Client: The target is L-threonylcarbamoyladenylate synthase from an unclassified Candidatus Gracilibacteria organism, and the site is a mostly helical surface with adjoining loops.

The target sequence is: MLYILPTDTCFGLACPISEPKSYEKIYQIKKRDKSKPLSILVPNFAWLEKNTDLTNDQINFLKNYEKPFTVLANCSYLKIWLNFVNEENNEEFFNRDIYEKFAFRVANNETQKKILKEVGPVFLTSANQSKESEIYSFDELKSKFGNLINEGKITFLGPKKDLTKTKPSEIFEFIDESLERNFLRK

The starting design, a 66-residue minibinder, is: MERLKGKEIKDMTPEEKEELIQEVSEKLPEVFRSRGLDEDDPEDQEEIQKIYEAFLEAAREFAAEN

Here is the predicted structure of the unmutated complex.
């Protein structure tokens, strides 16, 4: 199943990490280059603490960080999972070269927390087509996705209201075990 | 000591690899649901067991190769 949901930036398009066909549909709908990875939305900071190489100090830094962020980290758990999905389908749905590290966002609204309890971590990307602007207006969302939503091909989650326009999330990784960061996007 | 916390697979002992593989296997109910399999339905038990076995084989091979 594909979901559209509110984020702390624009409206997002998501699917469970267990659904390779849904993953392919995201790239088809967005006309996105398959060499570009998706981020992963995880339920909470405890998930990052358990499953990634982020240190406790780095997790605490992120808990207090007041800007929308995407953090890159190592996650052997996801490497094993994605390898199994590829093997079981006899197809390389997930390109291992673009998932050397994973780009994580943490659920921070009720809509996100609720769906992640049901389906686990999800791949997440902005809902707009590639080369188009991010969507913050519910009316624009309906204009672009209303047919897919009415046909049951995408499930819209959350309040039917506008989001506050923001910059895209920062993208960074920590340097070793320190709090110093390399930014891919500021 | 969070020794498995994001540790590279190549740096894990065989015991650590098995522990991680067991933790990942806890996601298999998501695969059952996507295929319309019910863990509580006796008619689905043979297929569910085949999926667990296929997962363990694939994960152990991957971990040995990395």
């Amino acid at each position: 199943m594909l979901y559209i949901l509110p984020t702390d930036t624009c409206f997002g398009l998501a699917c469970p990490i267990s659904e390779p066909k849904s993953y392919e549909k995201i790239y088809q709908i967005k006309k996105r280059d398959k060499s570009k990875p998706l981020s992963i939305l995880v339920p909470n900071f405890a998930w990052l603490e358990k499953n990634t190489d982020l240190t406790n100090d780095q997790i605490n830094f992120l808990k207090n960080y007041e800007k929308p962020f995407t953090v890159l980290a190592n996650c052997s758990y996801l490497k094993i999972w994605l390898n199994f999905v590829n093997e079981e389908n006899n197809e390389e749905f997930f390109n291992r070269d673009i998932y050397e590290k994973f780009a994580f966002r943490v659920a921070n609204n009720e809509t996100q927390k609720k769906i992640l309890k049901e389906v686990g971590p999800v791949f997440l990307t902005s809902a707009n087509q590639s080369k188009e602007s991010e969507i913050y207006s519910f009316d624009e969302l309906k204009s672009k996705f209303g047919n897919l939503i009415n046909e049951g091909k995408i499930t819209f989650l959350g309040p039917k209201k506008d989001l506050t326009k923001t910059k895209p999330s920062e993208i960074f990784e920590f340097i070793d075990e320190s709090l110093e960061r390399n930014f891919l996007r500021k | 000591m969070e020794r498995l916390k994001g540790k590279e697979i190549k740096d894990m002992t065989p015991e650590e690899k098995e522990e991680l593989i067991q933790e990942v296997s806890e996601k298999l109910p998501e695969v059952f649901r996507s295929r319309g399999l019910d863990e509580d339905d006796p008619e689905d038990q043979e297929e569910i067991q085949k999926i667990y076995e296929a997962f363990l084989e694939a994960a152990r091979e991957f971990a040995a190769e990395n």

How do they meet?

Consultant: Every structure and outcome here is computed, and none comes from measurement. The binder's first helix lays Leu20, Val24, Lys27, Leu28 and Val31 along the target helix carrying Tyr77, Ile80, Trp81 and Phe84. Its second helix adds Phe55 and Phe62, and its opening loop supplies hydrogen bonds.

Client: Does binding get better or worse with the binder mutations Glu23 to Asp and Phe55 to Arg?

Consultant: Worse, the predictions say. Phe55 rests on target Ile80 and Phe84, while Glu23 only grazes target Lys50 and Tyr77. The mutant cannot be placed reliably. A charge against that hydrophobic pair is the likely trouble, though the two mutations are not separated.

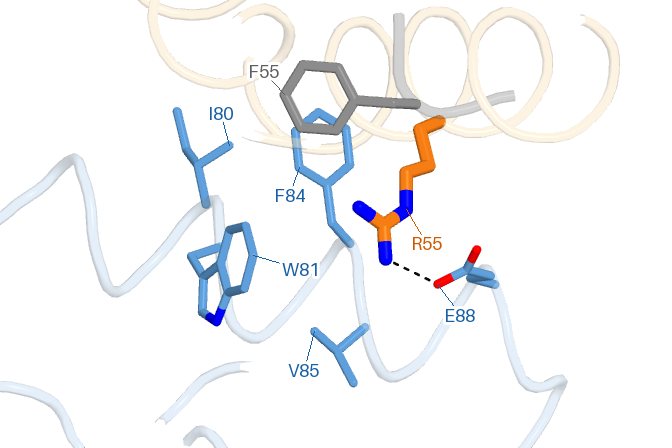
Phe55 to Arg near target Ile80 and Phe84, with the old side chain gray, the new one orange and target residues blue. In every panel, a dashed line is a polar contact in that particular model; the discussion ignores those that don't recur across predictions.

Client: Does Val24 to Thr make this a weaker binder?

Consultant: Not weaker, just about equivalent in the predictions, so Val24 stays. Both side chains sit against target Tyr77 and Ile80. Threonine has nearly the same branched shape as valine, which probably makes its hydroxyl tolerable.

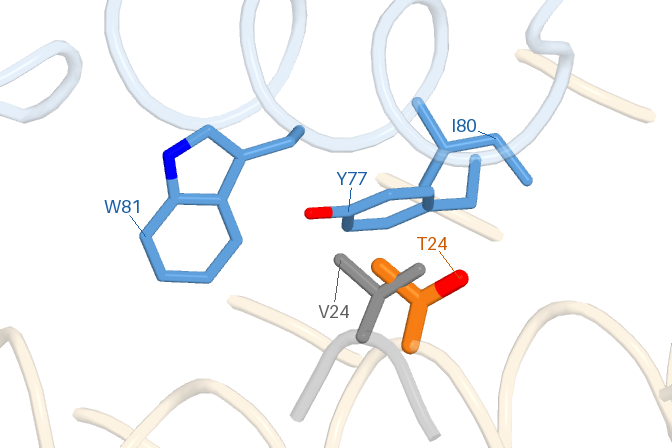
Val24 to Thr beside target Tyr77, Ile80 and Trp81.

Client: Describe the predicted effect of Val24 to Tyr.

Consultant: Decline. Valine fits against target Tyr77 and Ile80, whereas this mutant has no dependable binding position. The large ring probably needs more room than the spot offers.

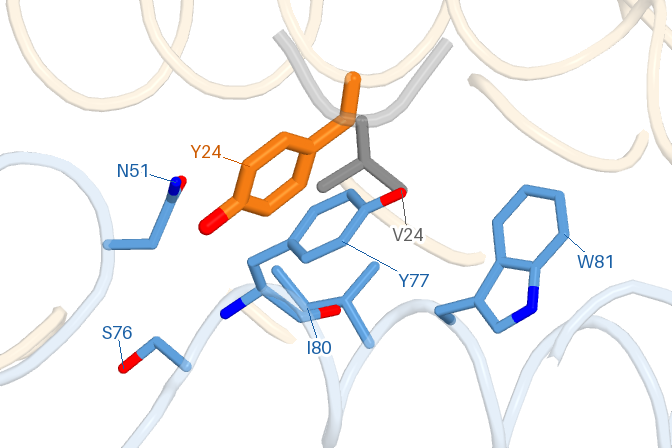
Val24 to Tyr among target Asn51, Tyr77, Ile80 and Trp81.

Client: True or false: Val24 to Lys weakens binding.

Consultant: True, it is predicted to weaken. No trustworthy arrangement replaces valine's fit on target Tyr77 and Ile80. Lysine is long and charged, and together with threonine and tyrosine it suggests that this position needs something compact.

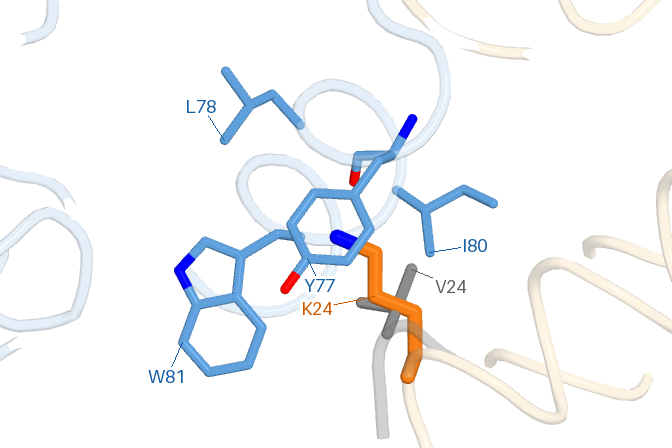
Val24 to Lys, laid onto the earlier design's pose, near target Tyr77, Ile80 and Trp81.

Client: Is Glu30 to Trp with Phe55 to Met an upgrade?

Consultant: No, a predicted downgrade. Glu30, in the first helix, only brushes target Ser18 and Gly120, and Phe55 covers target Ile80 and Phe84. The mutant's placement is uncertain. Tryptophan may be too bulky, or methionine a poor substitute for the ring, but neither can be singled out.

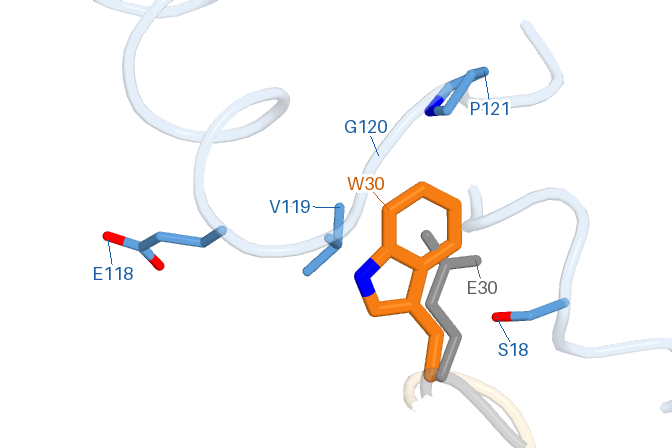
Glu30 to Trp near target Ser18, Val119 and Gly120.

Client: Is Glu30 to Tyr an improvement over the best design so far, which is still the starting one?

Consultant: Yes, a predicted improvement, and it is carried forward. Where glutamate hardly reaches the target, tyrosine lies on target Val119 and Gly120. A flat ring plausibly suits the surface offered by a valine and the exposed backbone of a glycine.

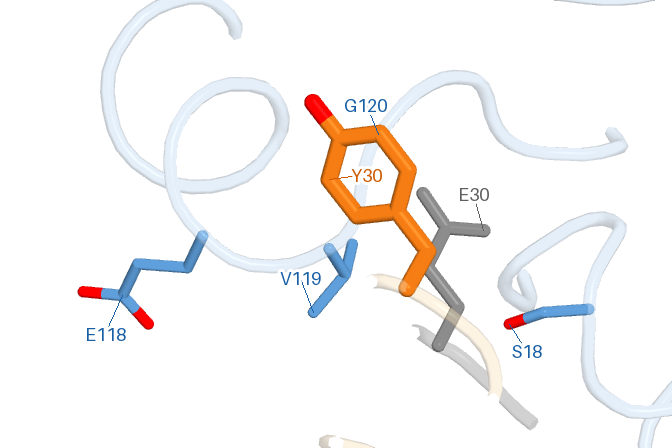
Glu30 to Tyr near target Ser18, Val119 and Gly120.

Client: Is binding better or worse with Phe62 to Leu?

Consultant: Worse, by prediction. In the best design so far, Phe62 spans target Lys79, Ile80, Asn83 and Arg96, and leucine keeps only Ile80 and Asn83. A new salt bridge from binder Glu23 to target Lys50 apparently fails to make up for the ring's reach.

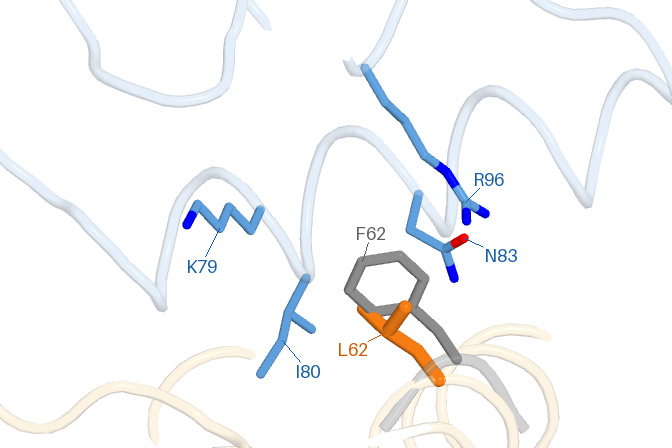
Phe62 to Leu beside target Lys79, Ile80, Asn83 and Arg96.

Client: Do Ala54 to Lys and Glu61 to Lys together make a weaker binder?

Consultant: Not weaker; it is predicted to be stronger, and both are kept. In the second helix, Ala54 skims target Phe84, and Lys54 skims Phe84 and Glu88. Position 61 has no lasting contact either way, and binder Phe62 loses target Arg96, so contacts do not explain the gain. Added positive charge may suit target Glu87 and Glu88.

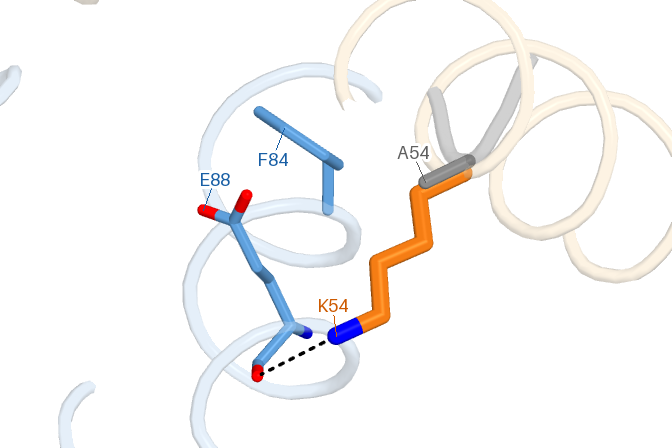
Ala54 to Lys near target Phe84 and Glu88.

Client: What is predicted for Phe62 to Thr?

Consultant: Decline. Threonine still meets target Ile80 and Asn83 and adds a hydrogen bond to Asn83, but loses Lys79. Binder Lys61 gains a salt bridge to target Glu87. As with leucine, new polar contacts seem not to replace a broad aromatic face.

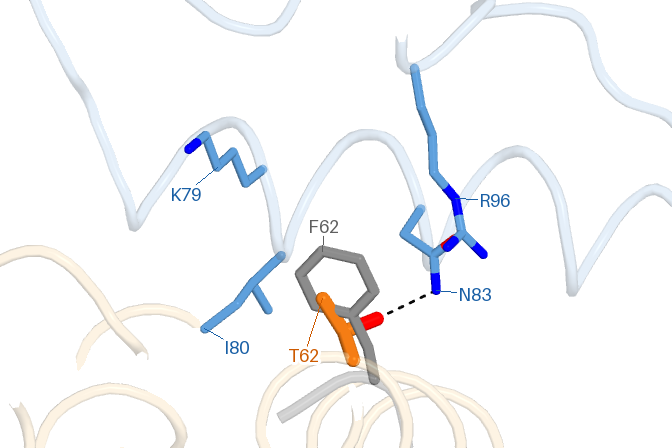
Phe62 to Thr beside target Lys79, Ile80, Asn83 and Arg96.

Client: True or false: Met12 to His makes the binder weaker.

Consultant: True, as modelled. Either residue at this loop position only grazes target Ser76. Elsewhere, binder Lys5 loses its hydrogen bond to the backbone of target Leu54, and binder Leu20 leaves target Ser76. Methionine may help hold the binder's loop in place.

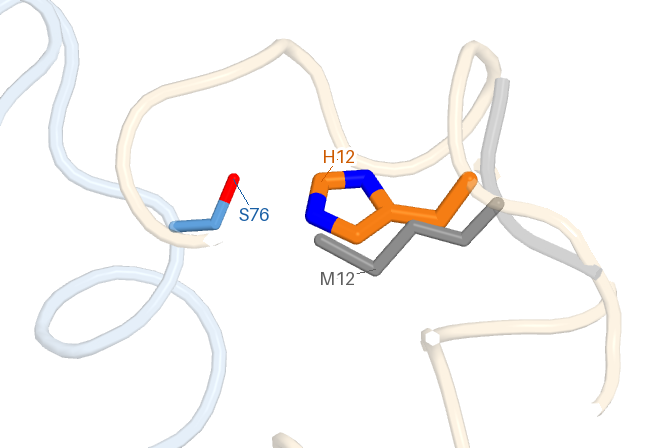
Met12 to His near target Ser76.

Client: Is Met12 to Asn plus Tyr30 to Asp an upgrade?

Consultant: No, it is computed to be a downgrade. Neither new residue holds a target contact, so the ring's packing on target Val119 and Gly120 is gone. The binder shifts, and its Lys5 again loses the bond to target Leu54. Either mutation could contribute.

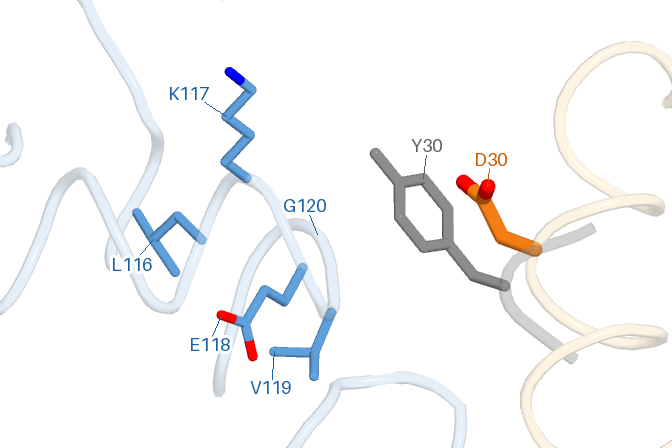
Tyr30 to Asp near target Glu118, Val119 and Gly120.

Client: Does Glu8 to Gly with Phe55 to Arg improve on the best design so far?

Consultant: No, it is a large predicted step backward. In the best design so far, loop residue Glu8 just brushes target Asn74 and Ser76, while Phe55 sits on target Ile80 and Phe84. Like the earlier Arg55 mutant, this one has no reliable placement. That casts suspicion on arginine, although glycine may also loosen the loop.

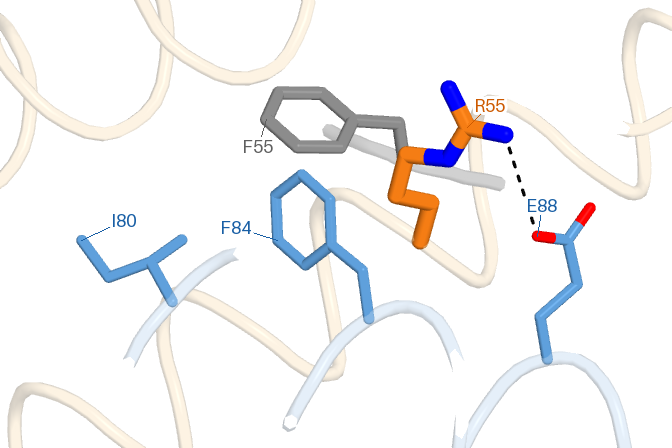
Phe55 to Arg near target Ile80, Phe84 and Glu88.

Client: Does binding get better or worse with Arg35 to Tyr?

Consultant: It is expected to get worse. Arg35, in the first helix, forms a salt bridge with target Glu88, whereas tyrosine merely leans on it. Binder Ala58 also loses target Phe84. The missing charge pair is the likely cost.

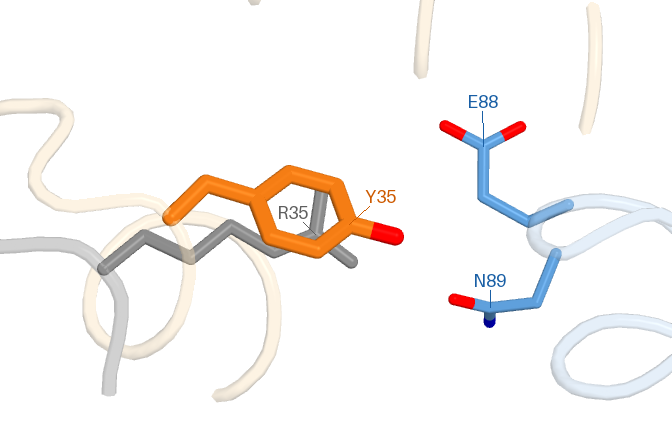
Arg35 to Tyr beside target Glu88 and Asn89.

Client: Might Lys27 to Trp make this a weaker binder?

Consultant: Not weaker; it is predicted to be far stronger, and the mutation is kept. Lysine lies on target Tyr77 and Trp81, and tryptophan reaches those plus Ile17, Trp47 and Leu78. Its large ring system appears to fill a hydrophobic pocket. Binder Leu20 trades target Ser76 for Tyr77, and binder Glu23 now rests on that tyrosine and hydrogen-bonds to it.

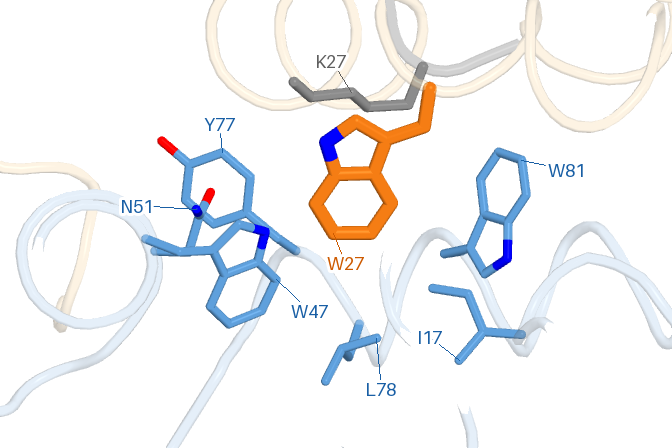
Lys27 to Trp among target Ile17, Trp47, Tyr77, Leu78 and Trp81.

Client: Give me a verdict on the predicted effect of Met1 to Ser.

Consultant: Improvement. It joins the best design so far. Met1 has no persistent target contact, while Ser1 hydrogen-bonds through its backbone to target Tyr77. Binder Lys5 also gains a bond to the backbone of target Thr52. The smaller side chain may let the loop settle closer.

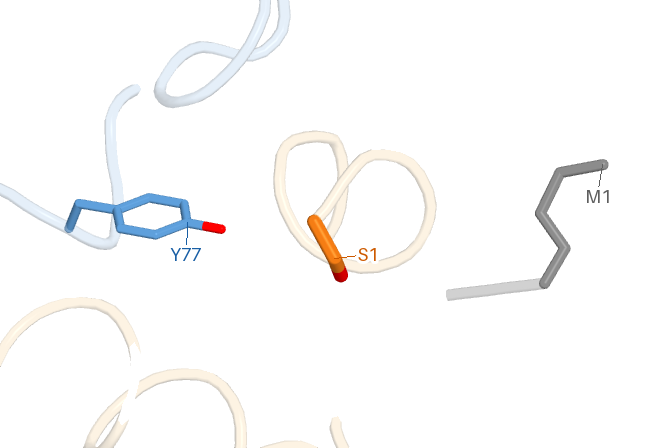
Met1 to Ser near target Tyr77, with the old binder laid onto the new pose.

Client: True or false: Tyr30 to Asn with Ala59 to Met weakens binding.

Consultant: True, and by a large predicted margin. Asn30 only skims the patch around target Val119 and Gly120 that tyrosine covers. Ala59 hardly meets target Ile80, while Met59 presses on Ile80 and Phe84, perhaps crowding binder Phe55, which loses Ile80. Binder Lys5 loses its bonds to target Thr52 and Leu54, though binder Lys61 pairs with target Glu87. The blame cannot be divided between the mutations.

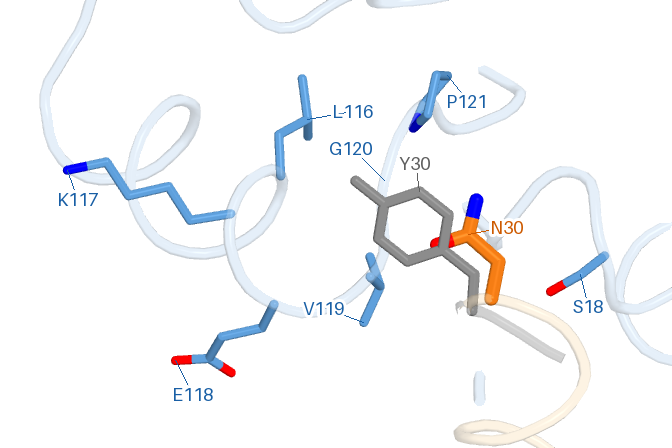
Tyr30 to Asn near target Ser18, Val119, Gly120 and Pro121.

Client: Is Trp27 to Leu an improvement over the best design so far?

Consultant: No, it is predicted to be on par, so Trp27 stays. Leucine keeps target Ile17, Tyr77 and Trp81 but misses Trp47 and Leu78. Binder Ser1 and Lys5 lose some contacts, while binder Leu20, Tyr30 and Phe55 pick up target Ser76, Glu118 and Trp81, respectively. Hydrophobic character here seems to matter more than filling the whole pocket.

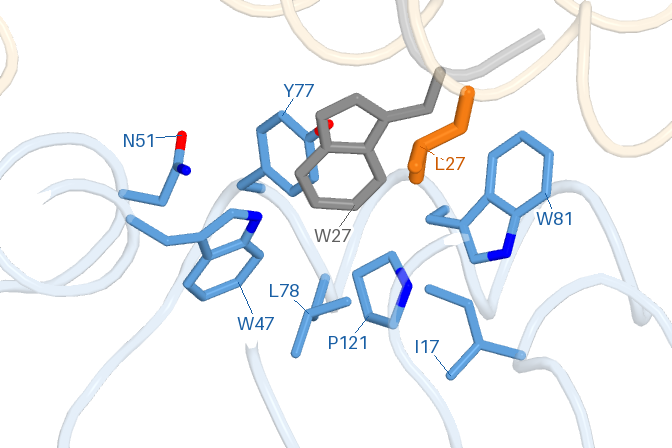
Trp27 to Leu among target Ile17, Trp47, Tyr77, Leu78 and Trp81.

Client: Which design is best overall?

Consultant: The one carrying Met1 to Ser, Lys27 to Trp, Glu30 to Tyr, Ala54 to Lys and Glu61 to Lys. It is predicted to bind far better than the start, with a confidently modelled interface.

Its sequence is: SERLKGKEIKDMTPEEKEELIQEVSEWLPYVFRSRGLDEDDPEDQEEIQKIYEKFLEAARKFAAEN

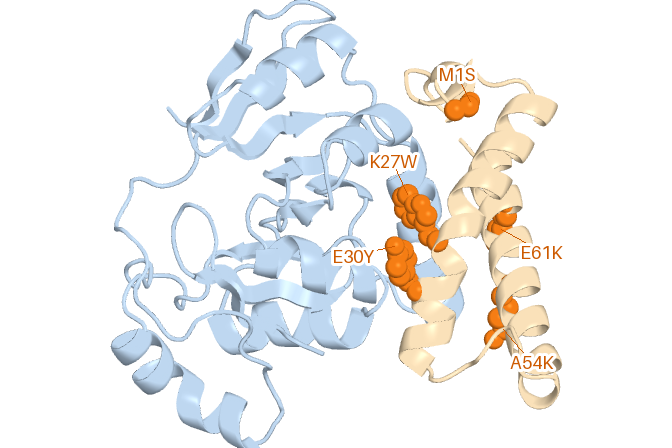
The whole final complex, with the target pale blue, the binder pale orange and side chains that differ from the start as orange spheres.

Client: What does this target want from a binder?

Consultant: The predictions favor hydrophobic cover for target Tyr77, Ile80, Trp81 and Phe84. On the binder, that means tryptophan or leucine at 27, reaching toward target Ile17, and compact valine or threonine at 24. It also means phenylalanine at 62 and probably at 55, although 55 changes only in double mutants.

Around that core, they favor binder Tyr30 on target Val119 and Gly120, and binder Arg35 paired with target Glu88. They also favor the lysine pair at binder 54 and 61, and a loop with Ser1 and Met12 that keeps Lys5 bonded to the target's backbone. They argue against bulk or charge at binder 24, smaller side chains at 62 and giving up the salt bridge at 35. With less certainty, they also argue against arginine at 55 and short polar residues at 30.